Biochemist: The target is a DUF7793 domain-containing protein from the Parcubacteria group: MNDFKQKKSKNKVWMEENIVYYILSTEVDEQEAILLNDIGGSYINSGQASYVLIGLQKQSSKFSSSARKIWVRFLQNENIKRVAMFGGNVVVRTLASFVIAATGKKNIKFFSEKDKALEWLLGK

The binder is a nanobody, numbered sequentially: QVQLVESGGGLVQAGGSLRLSCTASGRVSDVFEIAWFRQAPGKERDRVSAIILAVDITWYHDSVKGRFTISRDNAKNTVYLQMNSLKPEDTAVYYCAAKLRGSGFVSPDYDYWGQGTQVTVSS

How does it sit?

Structural biologist: Its CDR3 lies across target helices, with binder Phe105 against Asn37, Asp38, Ile70, Arg73 and Phe74. CDR1 and CDR2 meet target Ile39, Ser42 and Tyr43. Every structure and binding change here is predicted, not measured. Substituted residues are always the binder's, and their contact partners the target's.

Biochemist: Ile57 rests on Tyr43, and Val106 on Arg73. Would p.Ile57Leu with p.Val106Gln leave binding unaffected?

Structural biologist: Essentially, yes, by prediction, so the start remains the incumbent, our running best. Gln106 hydrogen-bonds to Gln76 and the Arg73 backbone, perhaps offsetting Leu57's looser contact with Tyr43.

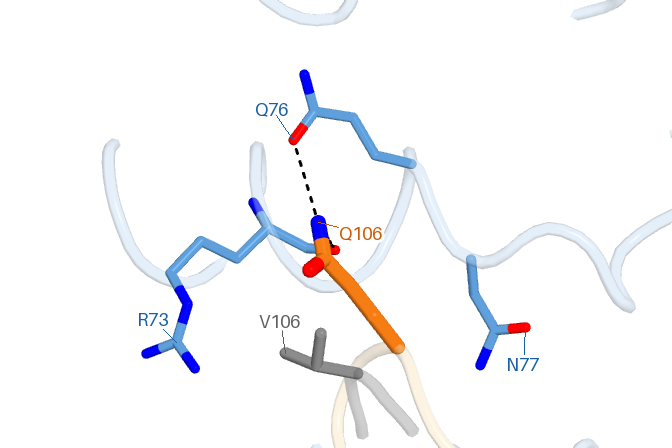
Binder p.Val106Gln near target Arg73 and Gln76, with the old side chain gray, the new orange and target residues blue. Throughout, dashed lines are the polar contacts of just the one model drawn; the discussion ignores those that don't recur across predictions.

Biochemist: Ile57 meets Tyr43, and Arg101 meets target Ile34. Is p.Ile57Ser with p.Arg101Tyr a gain or a loss?

Structural biologist: A predicted gain, and both carry forward. Ser57 hydrogen-bonds to Tyr43, while Tyr101 bonds to the Lys5 backbone and lies against Lys7 and Leu35. The pose shifts, engaging target Asn2 through Phe4, which may matter as much as either side chain.

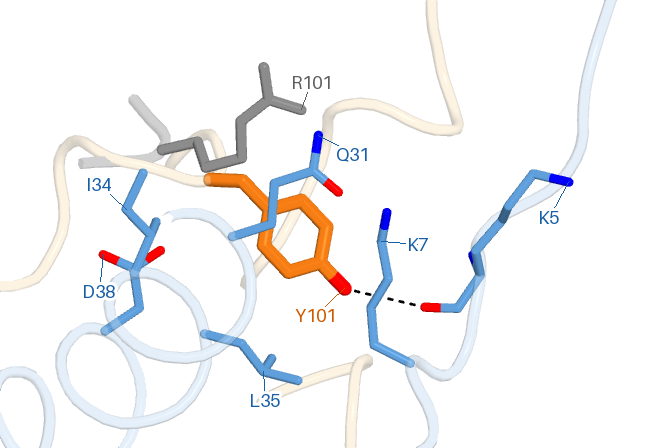
Binder p.Arg101Tyr near target Lys5, Lys7 and Leu35.

Biochemist: Asp56 in CDR2 hydrogen-bonds to Gln6. What is the predicted binding consequence of p.Asp56Asn?

Structural biologist: None. The incumbent stays. Neutral Asn56 only grazes Gln6, suggesting that the bond and the charge are dispensable.

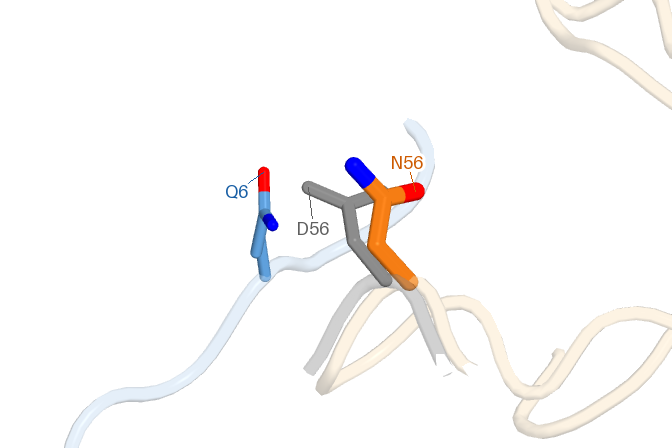
Binder p.Asp56Asn near target Gln6.

Biochemist: Tyr101 touches Lys5, Lys7 and Leu35; Phe105 touches Asn37, Asp38, Ile70 and Phe74. Does p.Tyr101His with p.Phe105Leu improve complementarity?

Structural biologist: No, modelled binding worsens. His101 meets target Ile34 and Leu35 and hydrogen-bonds to Asp38 instead of Lys5. Leu105 keeps only Asn37 and Ile70. Either smaller side chain could be responsible.

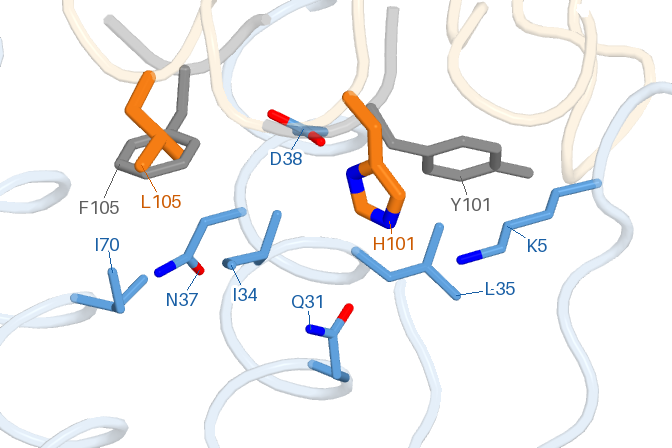
Binder p.Tyr101His and p.Phe105Leu near target Leu35, Asp38 and Ile70.

Biochemist: Val31 in CDR1 touches Phe4, and Phe105 has those same helical partners. With p.Val31Ile and p.Phe105Ala, is the complex more or less stable?

Structural biologist: About equally stable, as computed, so neither is kept. Ile31 hardly reaches Phe4, and Ala105 touches Asn37 while its backbone bonds to target Asn77. The contacts don't explain why losing the ring is tolerated.

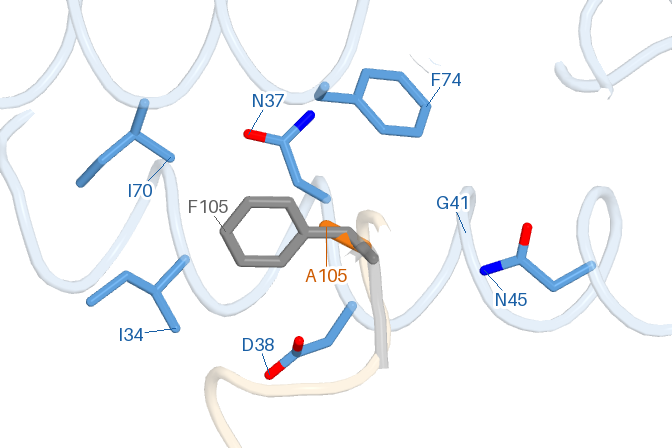
Binder p.Phe105Ala near target Asn37, Ile70 and Phe74.

Biochemist: Asp56 bonds to Gln6, and Tyr101 to Lys5. Would p.Asp56Glu with p.Tyr101Arg leave binding unaffected?

Structural biologist: Yes, predicted binding is much the same, and the incumbent stands. Glu56 finds no lasting partner, while Arg101 hydrogen-bonds to Gln31. Tyrosine alone therefore seems unlikely to explain the earlier gain.

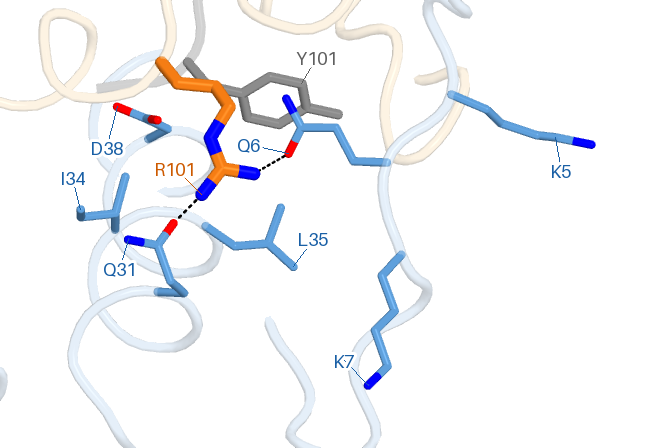
Binder p.Tyr101Arg near target Lys5 and Gln31.

Biochemist: Ile52 in CDR2 lies against Ser42 and Tyr43, and Gly102's backbone bonds to Asp38. Is p.Ile52Val with p.Gly102Asn a gain or a loss?

Structural biologist: A loss, by prediction. Asn102 preserves the backbone bond, but Val52 only brushes Ile39 and Ser42, and binder Glu33 loses its bond to Ser42. The shorter side chain may loosen packing against the helix.

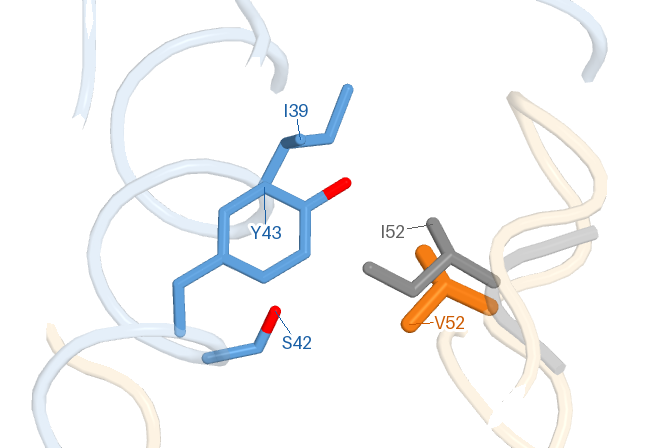
Binder p.Ile52Val near target Ile39, Ser42 and Tyr43.

Biochemist: Asp56 bonds to Gln6, and Gly102 to Asp38. A verdict on the expected binding consequence of p.Asp56His with p.Gly102Phe?

Structural biologist: Improvement. Both join the incumbent. His56 has no stable contact, while Phe102 keeps the backbone bond and adds packing against Asp38. The backbones of binder Leu53 and Ser103 gain bonds to Gln6 and Asp38 respectively, so the loops may be better seated.

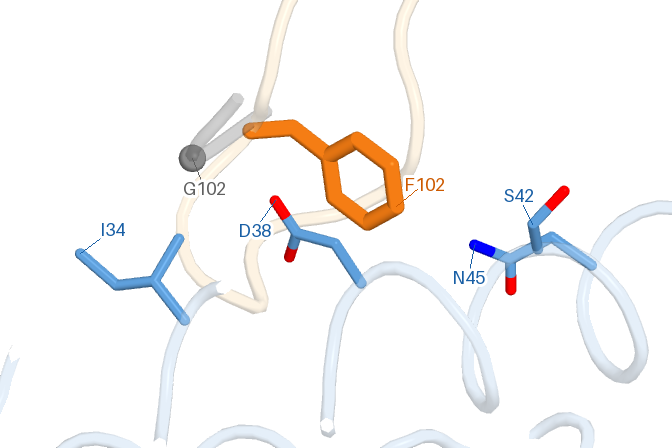
Binder p.Gly102Phe near target Asp38.

Biochemist: Ser103 in CDR3 bonds through its backbone to Asp38 and Arg73. Does p.Ser103Arg improve complementarity?

Structural biologist: Yes, predicted binding improves, and this variant takes over. Arg103 retains those bonds, lies along target Ile34 and forms a salt bridge with Glu30. Its length and positive charge probably suit a hydrophobic patch beside an acid.

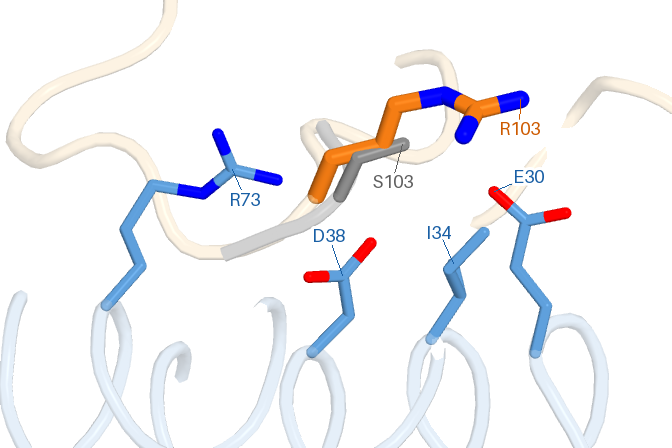
Binder p.Ser103Arg near target Glu30 and Ile34.

Biochemist: Phe32 in CDR1 covers Asp38, Ile39 and Ser42, and Ile52 meets Tyr43. Would p.Phe32Ile with p.Ile52Met make the complex more or less stable?

Structural biologist: Far less stable in the model. Both new residues settle on Ile39, the pose moves, and CDR2 loses backbone bonds to Gln6 and Lys7. Altered shapes may pull it out of register with the target's N-terminal loop.

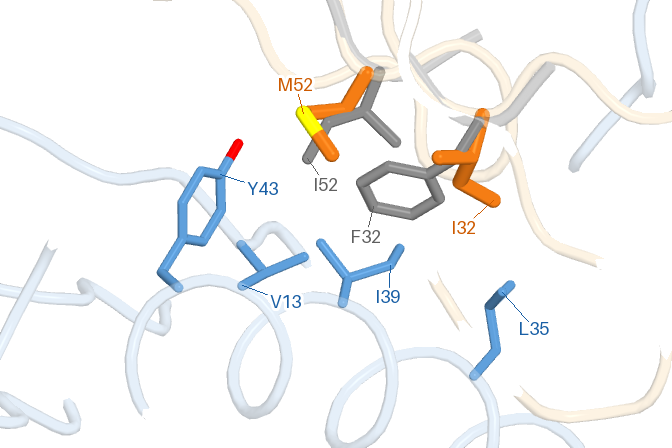
Binder p.Phe32Ile and p.Ile52Met near target Ile39 and Tyr43, with the old binder laid onto the new pose.

Biochemist: Phe32 covers that same patch, while Leu53 touches Phe4 and bonds through its backbone to Gln6. Would p.Phe32Leu with p.Leu53Val leave binding unaffected?

Structural biologist: No, computed binding drops sharply. Leu32 loses Ser42, and Val53 keeps Phe4 but loses the Gln6 bond. Hydrophobicity alone appears insufficient for this pair.

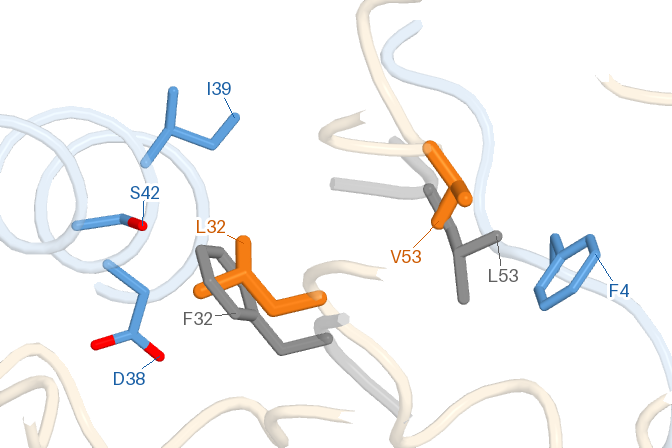
Binder p.Phe32Leu and p.Leu53Val near target Phe4, Asp38 and Ser42.

Biochemist: Leu53 holds Phe4 and Gln6, and Gly104's backbone bonds to Asp38. Is p.Leu53Ser with p.Gly104Val a gain or a loss?

Structural biologist: A large predicted loss, with no reliable placement of the binder. Serine may give up hydrophobic packing against Phe4, or valine may crowd the helix.

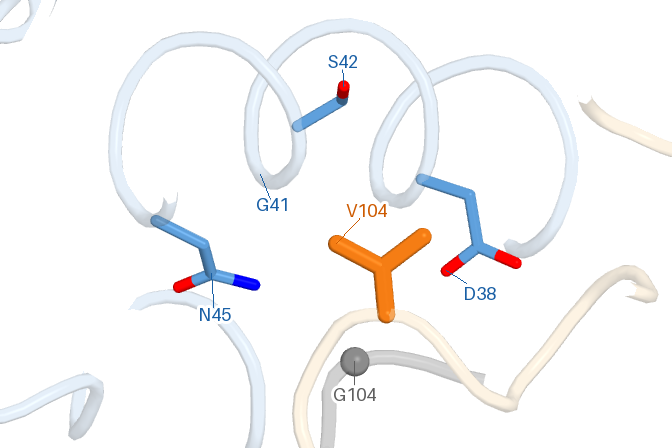
Binder p.Gly104Val near target Asp38 and Gly41, with the variant laid onto the incumbent's pose.

Biochemist: Binder Ile34 touches Phe4, and Tyr101 touches target Lys5, Ile34, Leu35 and Asp38. A verdict on the modelled binding consequence of p.Ile34Leu with p.Tyr101Trp?

Structural biologist: Decline. It is steep, and the pose is too uncertain to read. Tryptophan's bulk or leucine's different branching might disrupt the fit.

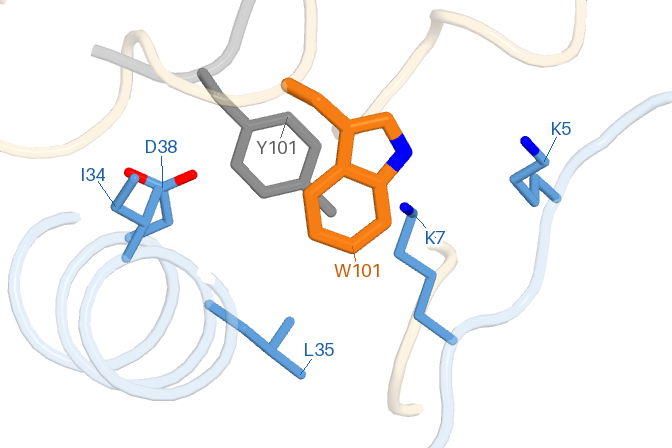
Binder p.Tyr101Trp near target Lys5, Ile34 and Leu35.

Biochemist: With Leu53 on Phe4 and Gln6, and Tyr101 between Lys5 and the helix, does p.Leu53Asn with p.Tyr101His improve complementarity?

Structural biologist: No, predicted binding worsens greatly, and no dependable pose emerges. A polar amide may suit Phe4 poorly, though His101 also appears in an earlier losing pair.

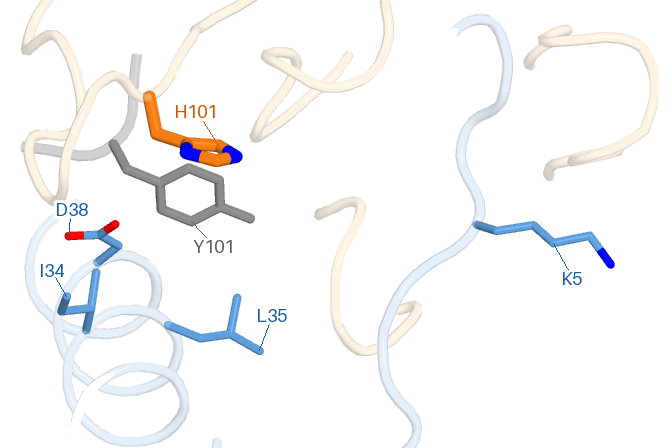
Binder p.Tyr101His near target Lys5, Leu35 and Asp38.

Biochemist: Phe32 covers Asp38, Ile39 and Ser42, and Phe102 rests on Asp38. With p.Phe32Tyr and p.Phe102Gly, is the complex more or less stable?

Structural biologist: More stable, as computed, and both are kept. Tyr32 spans Lys5 and Asp38, while Gly102 retains the backbone bond to Asp38. Binder Val31 pairs backbones with Lys5, and binder Glu33 regains Ser42, although Arg103's salt bridge is lost. A closer fit to the N-terminal loop may compensate.

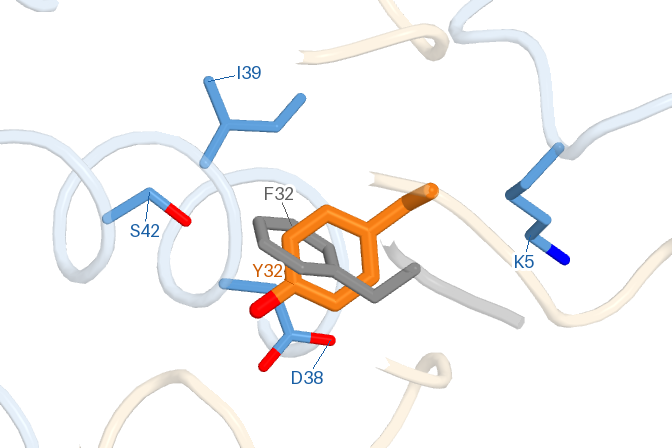
Binder p.Phe32Tyr near target Lys5 and Asp38.

Biochemist: Ile52 touches Ile39, Ser42 and Tyr43; Phe105 sits among target Ile34, Asn37, Asp38, Ile70, Arg73 and Phe74. Would p.Ile52Met with p.Phe105Leu leave binding unaffected?

Structural biologist: No, predicted binding falls steeply, leaving no trustworthy pose. Since alanine is tolerated at 105 in an earlier design, suspicion leans toward flexible Met52, but neither substitution is isolated.

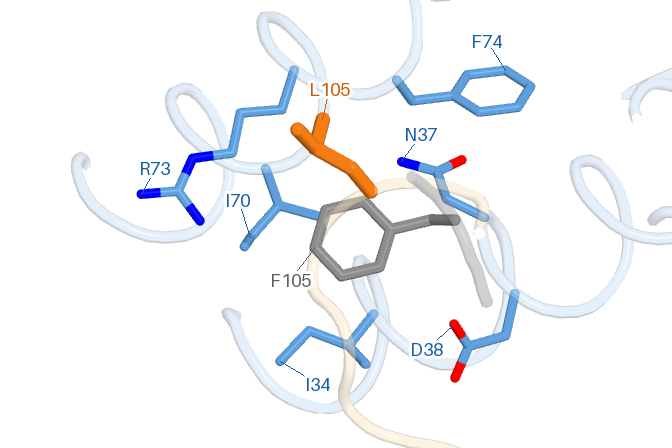
Binder p.Phe105Leu near target Ile70 and Phe74, with the variant laid onto the incumbent's pose.

Biochemist: Which design is best overall?

Structural biologist: The one carrying p.Phe32Tyr, p.Asp56His, p.Ile57Ser, p.Arg101Tyr and p.Ser103Arg, predicted to bind far better than the start: QVQLVESGGGLVQAGGSLRLSCTASGRVSDVYEIAWFRQAPGKERDRVSAIILAVHSTWYHDSVKGRFTISRDNAKNTVYLQMNSLKPEDTAVYYCAAKLYGRGFVSPDYDYWGQGTQVTVSS

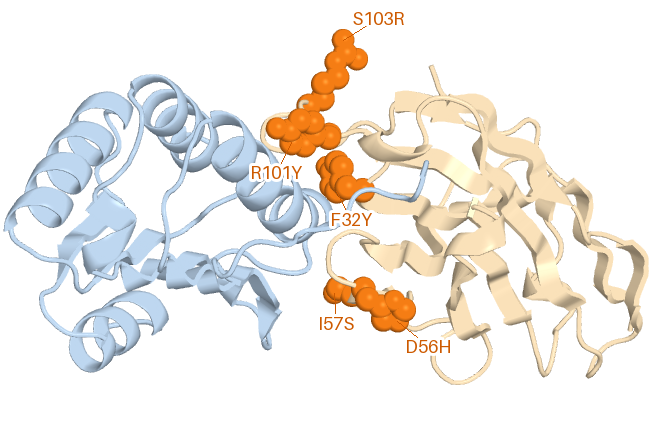
The final complex, with the target pale blue, the binder pale orange and side chains differing from the start as orange spheres.

Biochemist: What does this target want from a binder?

Structural biologist: The predictions favor gripping its N-terminal loop and the Asp38 helix together. Hydrophobic binder residues, including Val31, Ile34 and Leu53, surround target Phe4, while CDR1 and CDR2 pair backbones with that loop.

Along the helix, they favor an aromatic at binder position 32, isoleucine at 52, a small hydrogen-bonding serine at 57, tyrosine or arginine at 101, and arginine at 103, the only gain traced to a single substitution. Binder Gly102 and Gly104 offer their backbones to Asp38. Binder Phe105 packs widely but may be dispensable, and position 56 is permissive.

They argue against aliphatic residues at 32, histidine or tryptophan at 101, valine at 104, leucine at 34 or 105, and replacing Ile52 or Leu53, though all these warnings come from paired substitutions.